# Changing a nanobody against a Dyadobacter receiver domain

The target is a response regulator receiver domain-containing protein from Dyadobacter, and the sequence may cover just one domain of it. All structures here are predicted, and every gain or loss in binding is a model's judgment of them, not a measurement.

Target: MKIPPFEVAIVDDNALVRHATRYMLSNNNINIAFEAENGQDCIEKMQQSSQKPDIIVLDMEMPIMTGFQAAVILKKNWPLTKIIAFSGRDDSESIRDILAAGADFFLSKHSEPAAFISLVRSASGLV

Starting nanobody: DVQLVESGGGLVQPGGSLRLSCAASESIRSFDAMAWYRQGPGEQRELVAVIIFNGFTYYADSVKGRFTISRDNAKNMVYLLMSNLRPEDTAVYYCNRDGKPPWGQGTQVTVSS

Structure prediction before any mutation:
């Protein structure tokens, strides 16, 4: 297994979720590129950054710009950045729509902490 | 509307322990985040600890290593185990969903020699 640094962006409108996610990823030696409060905020930070994150963990249900809208824009403009869609809706139709929007991976919000960390590391495996 | 009722506060000496409980009127399994906040006299409410849907936790620096947040989805309960309490931990403690209103009545913790 390769252990190079890679950077993750966290996109979620819930500040408590962002705080806990950042803390736990950092404790697992995963660097945080930035945090964003909604899809539009994420797009702006991507445009301003000279170094793009390897992975965006993207909440699908956000105000202002939904995760679906953000995924389309992110995949079009920054196709090398992997998108992990993070959703409480995990029925087969929802997952299909999420992947069709451009997400590379799906993670249920009901998954165990280990599954979250494992997916993030797996998604970075092209490094 | 979700009702959150805090309990377990009290008077304790420095170095003591308390376990705070938060009872929810609805299933907490669907909540993105549950948190404990505290508010000292004349101060703003501050975040103490978070537990989110996947079990990730966060602790404020002032309580790290001394406090533990946990949840019991089957009982719709969230807990804050407080150890090695200090006078600075004196506050009303609030359980909360997602950092948003409504807020409960809170439970008073007083750490005094």
């Amino acid at each position: 297994m390769k252990i190079p640094p890679f950077e993750v962006a966290i996109v979620d409108d819930n500040a408590l979720v962002r705080h806990a996610t950042r803390y736990m990823l950092s404790n697992n030696n995963i660097n945080i590129a930035f945090e964003a409060e909604n899809g539009q905020d994420c797009i702006e930070k991507m445009q301003q950054s000279s170094q793009k994150p390897d992975i965006i963990v993207l909440d699908m249900e956000m105000p202002i710009m939904t995760g679906f809208q953000a995924a389309v824009i992110l995949k079009k403009n920054w196709p090398l950045t992997k998108i992990i869609a993070f959703s409480g809706r995990d029925d087969s139709e929802s997952i299909r729509d999420i992947l069709a929007a451009g997400a590379d991976f799906f993670l249920s919000k009901h998954s165990e902490p280990a599954a979250f960390i494992s997916l993030v590391r797996s998604a970075s495996g092209l490094v | 509307d979700v009702q959150l009722v805090e309990s377990g506060g009290g008077l304790v000496q420095p170095g003591g322990s308390l376990r705070l409980s938060c009872a929810a009127s609805e299933s907490i399994r669907s909540f993105d985040a549950m948190a404990w906040y505290r508010q000292g006299p004349g101060e703003q409410r501050e975040l103490v600890a978070v537990i989110i849907f996947n079990g990730f936790t966060y602790y404020a620096d002032s309580v790290k290593g001394r406090f533990t947040i946990s949840r019991d989805n089957a009982k719709n309960m969230v807990y804050l185990l407080m150890s090695n309490l200090r006078p600075e931990d004196t506050a009303v403690y609030y359980c909360n969903r997602d950092g948003k209103p409504p807020w409960g009545q809170g439970t008073q913790v007083t750490v005094s020699s």

Numbering runs sequentially along each chain, without an antibody scheme.

The nanobody sits mainly against the target helix running from A15 to N27. Its A33, L47 and V50 surround the target's L16. In CDR2, I52 touches target V17 and A20, F53 reaches V17, F86 and K109, F56 covers A20, T21, M24, P113 and F116, and Y58 lies along H19, A20 and Y23. Framework K64 also meets target Y23, and D98 in CDR3 hydrogen-bonds to target N14. This design is the first lead.

## 1. G55R+D98L

G55R+D98L is predicted to diminish binding sharply. In the current lead, G55 grazes the target's P113 and D98 hydrogen-bonds to its N14, whereas the mutant cannot be placed reliably. Leucine cannot make that bond, and arginine may crowd the CDR2 turn, but the two effects are inseparable here.

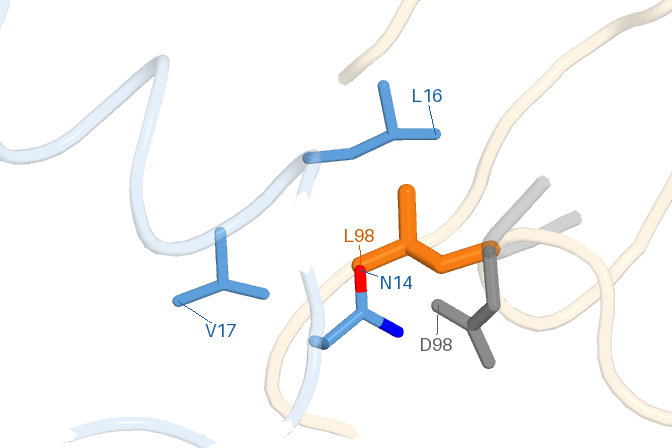
D98L beside target N14, L16 and V17, with the old side chain gray, the new one orange and target residues blue. Here and below, any dashes link polar atoms that lie close in one sampled model; the description keeps to bonds found in a majority of the models.

## 2. V50R+Y58L

With V50R+Y58L, predicted affinity falls steeply. V50 rests against target L16 and Y58 against H19, A20 and Y23, and the mutant has no dependable pose. A long, charged side chain beside L16 is a plausible cause, though the loss of the tyrosine may contribute.

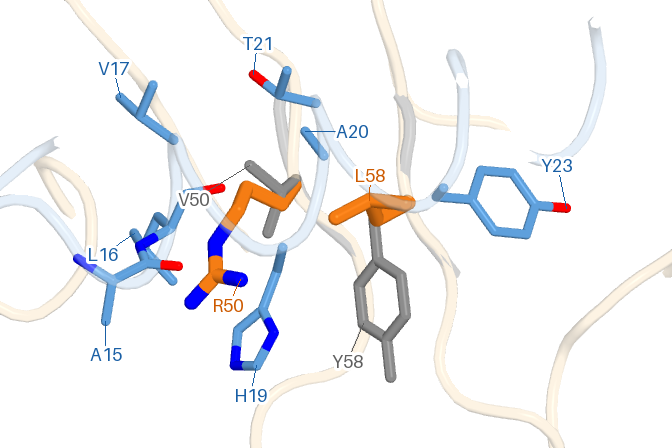
Y58L and V50R, laid onto the earlier pose, near target L16, H19, A20 and Y23.

## 3. A33Y+N54L

A33Y+N54L underperforms badly in silico. A33 touches target L16, while N54 only skims the patch around F86, K109 and S111 to F116. The model finds no convincing placement for the mutant. Tyrosine may be too large beside L16, but neither change is tested alone.

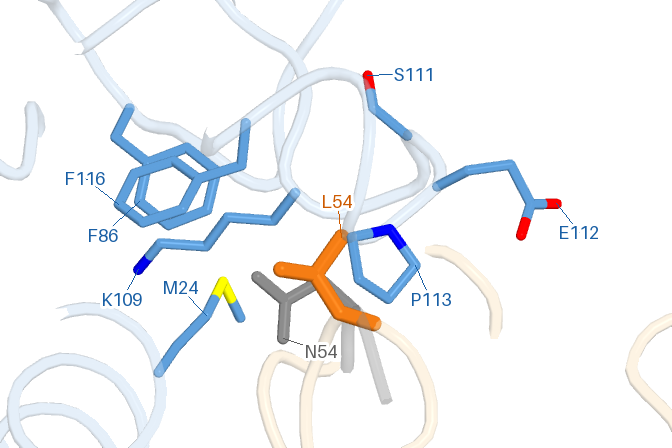
N54L among target M24, F86, K109, S111, E112, P113 and F116.

## 4. F56Y

F56Y is predicted to improve binding. The ring keeps the target's A20, M24 and P113 and trades T21 and F116 for Y23, perhaps shifting to give its hydroxyl a more exposed position.

The wider interface adjusts too. Binder A35 and Y37 now touch target L16 as L47 leaves it, Y58 loses A20, and D98 loses its bond to N14. Binder D32 also approaches the like-charged target D59. The gain may therefore reflect the overall fit. F56Y is carried forward.

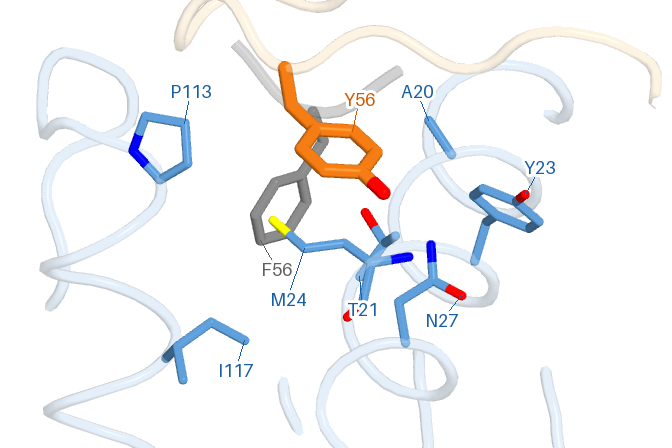
F56Y with target A20, T21, Y23, M24, N27 and P113.

## 5. D32F

D32F is predicted to impair binding severely. In the current lead, D32 sits near the target's acidic D12 and D59 but forms a salt bridge with its K109. Phenylalanine leaves the pose uncertain, which suggests that relieving the repulsion does not pay for a lost bridge and a bulky ring in a charged site.

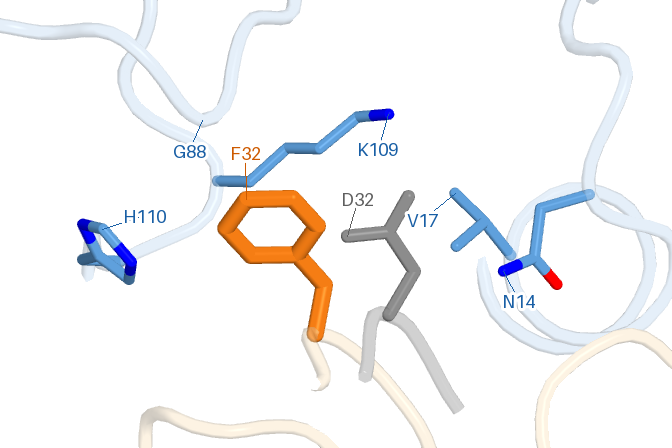
D32F near target N14, V17, G88, K109 and H110.

## 6. F53D

Predicted affinity drops heavily with F53D. F53 lies against target V17, F86 and K109, and no trustworthy pose emerges with aspartate. Although it could in principle pair with the lysine, aspartate is probably too short to cover this surface, and it adds negative charge to an already acidic neighborhood.

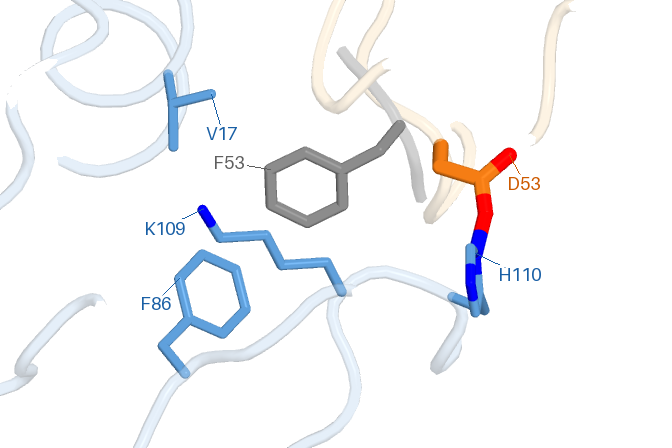
F53D with target V17, F86, K109 and H110.

## 7. G99F

G99F is inferior by the score. Glycine and phenylalanine alike only brush target L16, so the ring adds no useful contact, and binder Y37 loses its hold on L16. The CDR3 loop may need glycine's flexibility.

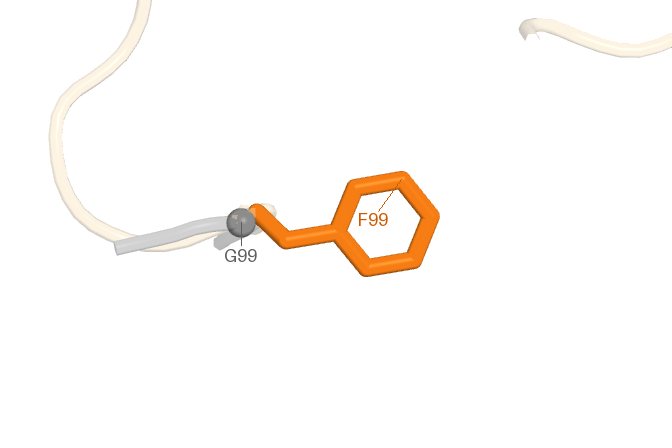
G99F, with no target residue close enough to be drawn.

## 8. Y56R

Y56R is predicted to diminish binding greatly. Y56 spans the target's A20, Y23, M24 and P113, while the arginine mutant has no well-defined pose. A flexible, charged side chain seems a poor substitute for a flat ring on this largely nonpolar surface.

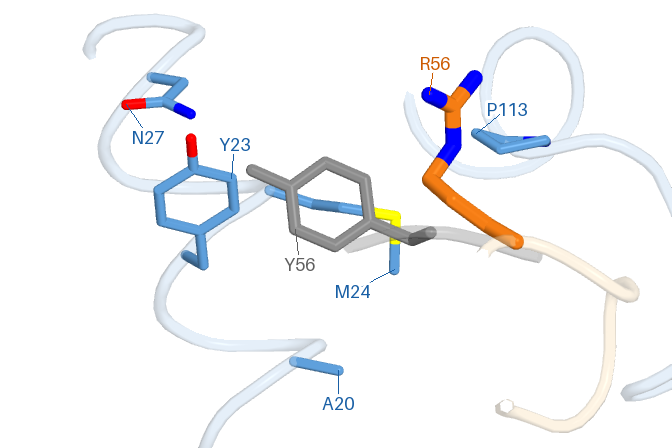
Y56R with target A20, Y23, M24, N27 and P113.

## 9. A35Y

A35Y is far inferior by the score. The methyl group of A35 touches target L16, and with tyrosine the model cannot settle on a complex. The ring probably occupies space that L16 needs.

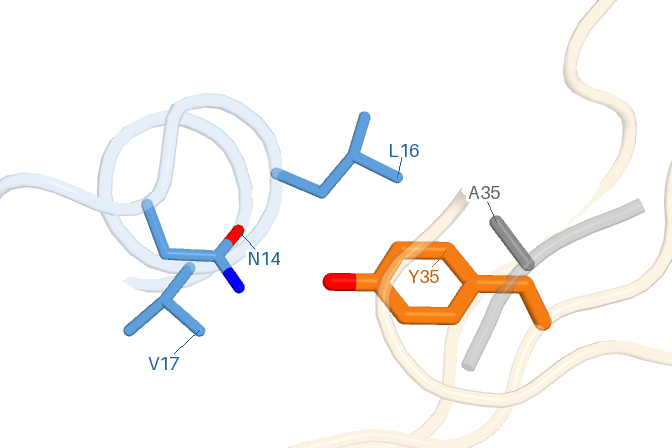
A35Y near target N14, L16 and V17.

## 10. Y58Q

Y58Q outperforms the current lead in silico. Glutamine touches the same target residues as tyrosine, H19 and Y23, so the contacts do not explain the gain. A slimmer polar side chain may simply suit this edge of the site. Y58Q joins F56Y in the current lead.

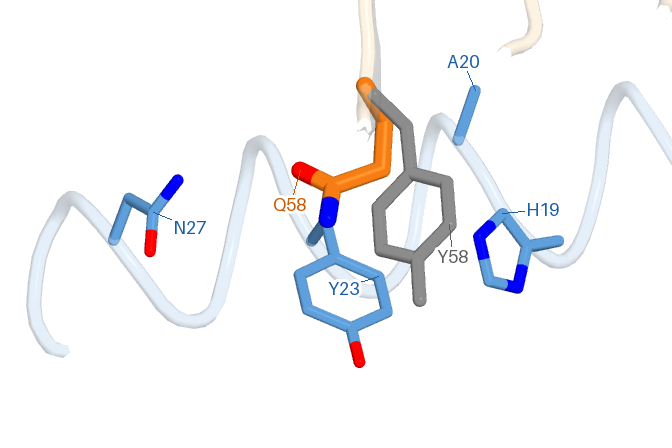
Y58Q with target H19, A20, Y23 and N27.

## 11. F53R+N54I

F53R+N54I is predicted to boost binding. R53 gives up phenylalanine's contacts with target V17 and F86, stays against K109 and gains a hydrogen bond to H110. Where N54 touches only target P113, I54 reaches F86, S111, E112 and F116.

Isoleucine seems to take over the hydrophobic contact with F86 while arginine engages the polar loop, but neither can be credited alone. Both changes are carried forward.

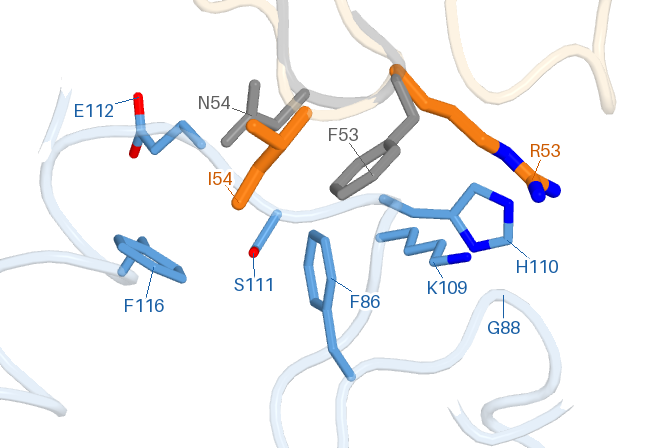
N54I and F53R with target F86, K109, H110, S111, E112 and F116.

## 12. I54Y

With I54Y, predicted affinity falls by a wide margin. Tyrosine keeps target F86 but exchanges S111, E112 and F116 for M24 and P113. Binder Y56 loses both its contact with target Y23 and the hydrogen bond to N27 that it has in the current lead. Q58 gains contact and a hydrogen bond with target H19, without making up the difference. The larger ring appears to intrude on the surface Y56 uses.

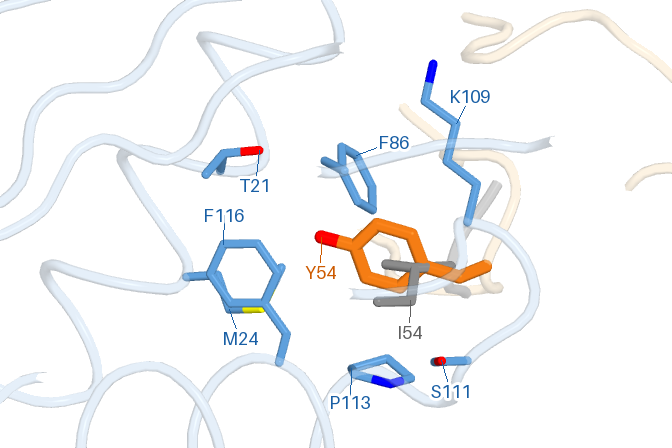
I54Y with target T21, M24, F86, K109, P113 and F116.

## 13. D32S+I54F

D32S+I54F is predicted to impair binding substantially, and its placement is unreliable. Serine cannot keep D32's salt bridge to target K109, and phenylalanine puts a ring where I54 fits against F86 and F116. Either could be responsible.

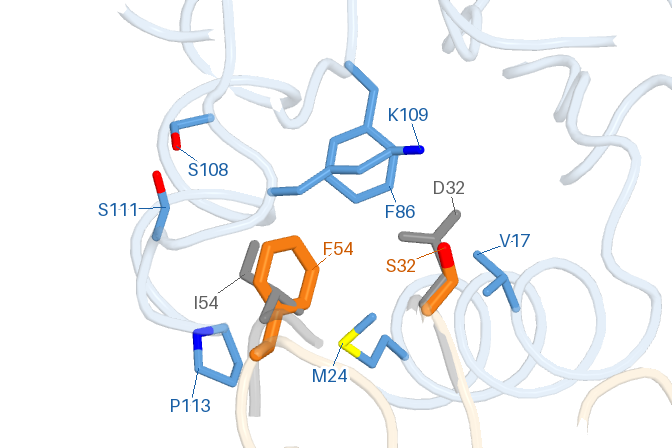
I54F and D32S near target V17, M24, F86, K109 and S111.

## 14. I54F+Y56I

I54F+Y56I falls far short of the current lead in silico. I54's fit against target F86 and F116 is altered, along with Y56's ring contacts and its bond to N27, and no credible pose results. Moving the aromatic ring from one position to the other apparently does not preserve the interface.

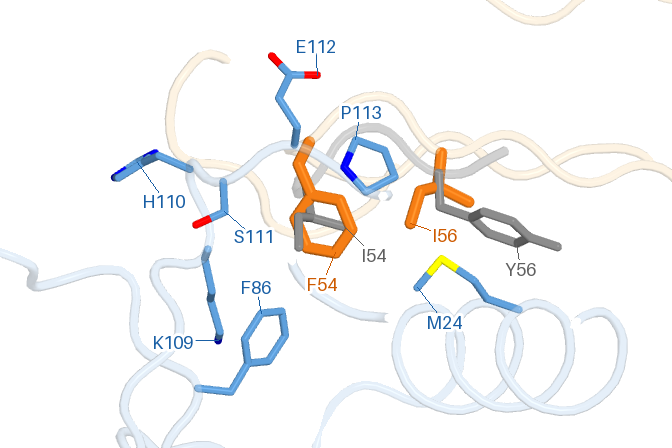
I54F and Y56I near target M24, F86, S111, E112 and P113.

## 15. Y56L

Y56L is predicted to diminish binding markedly. Leucine keeps target M24 and P113 and adds F116, but loses A20, Y23 and the hydrogen bond to N27. Binder A35 leaves target L16, and D32 draws away from D12 and loses its packing against K109.

New contacts from binder R29 to H110 and Q58 to H19, plus a K64 hydrogen bond to Y23, do not compensate. Hydrophobicity alone seems insufficient at position 56.

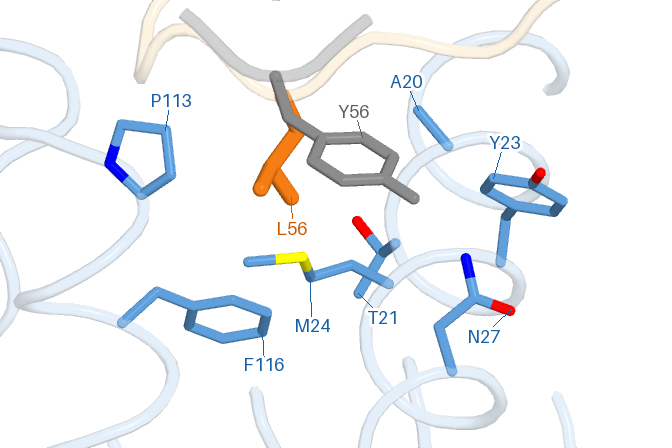
Y56L with target A20, Y23, M24, N27, P113 and F116.

## 16. I54F+Y56R

For I54F+Y56R, predicted affinity falls drastically. The mutant replaces the side chains covering the target's F86 and M24 patches and cannot be positioned with confidence. Y56R has already underperformed alone, so this says little about F54 itself.

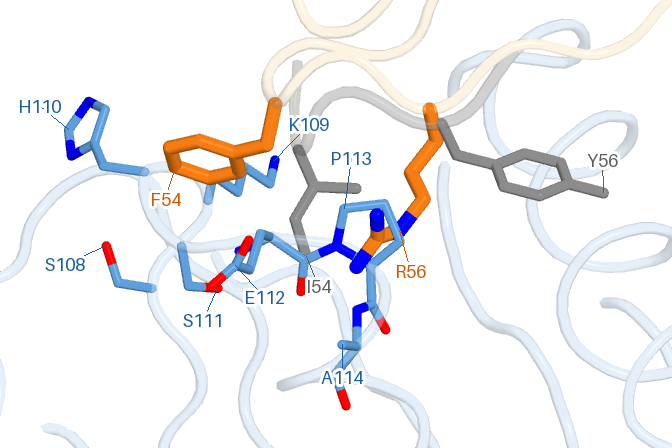
I54F and Y56R, laid onto the earlier pose, near target S108 to A114.

## 17. A35L

A35L underperforms by a large margin in silico. Alanine touches target L16, whereas leucine yields no secure pose. Together with A35Y, this suggests there is little spare room here, even for a nonpolar side chain.

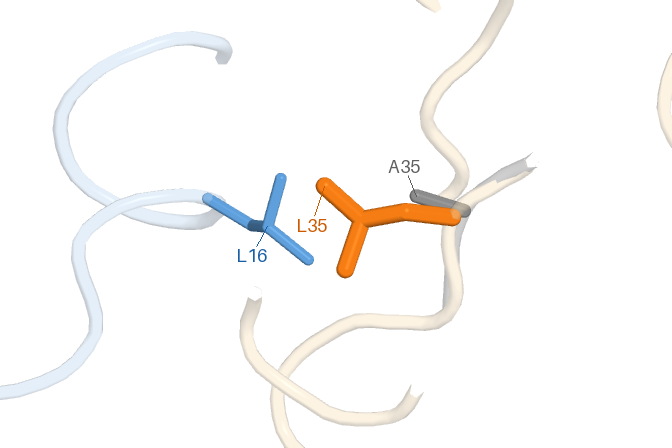
A35L, laid onto the earlier pose, beside target L16.

## The final design

The best design carries F53R+N54I+F56Y+Y58Q. It is far superior to the starting nanobody by the score, and its interface is predicted with confidence.

Final nanobody: DVQLVESGGGLVQPGGSLRLSCAASESIRSFDAMAWYRQGPGEQRELVAVIIRIGYTQYADSVKGRFTISRDNAKNMVYLLMSNLRPEDTAVYYCNRDGKPPWGQGTQVTVSS

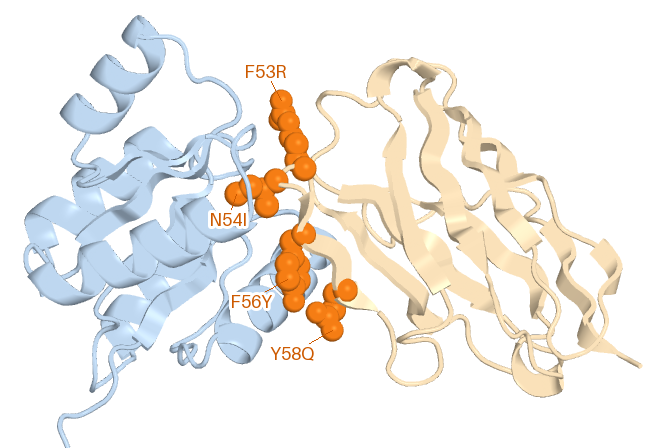
The final complex, with the target pale blue, the binder pale orange and side chains that differ from the start as orange spheres.

## What this target wants from a binder

The predictions favor a snug nonpolar pocket for the target's L16, formed by binder A33, A35, Y37, L47 and V50, with I52 covering V17 and A20 next door. Position 35 does best small, and the paired changes hint that bulk at 33 or charge at 50 is unwelcome.

In CDR2, they favor tyrosine at 56, lying across target A20, Y23, M24 and P113 and hydrogen-bonding to N27. It outperforms phenylalanine in silico, while leucine and arginine do much worse. Arginine at 53, bonded to target H110, is favored together with isoleucine at 54 against F86 and F116. Glutamine is preferred to tyrosine at 58, beside target Y23.

Among the other polar contacts, binder D32 pairs with target K109 despite nearby acids, and R97 makes a backbone hydrogen bond with target N14. The predictions argue against replacing D32, putting aspartate at 53, or adding an aromatic ring at 54 or 99.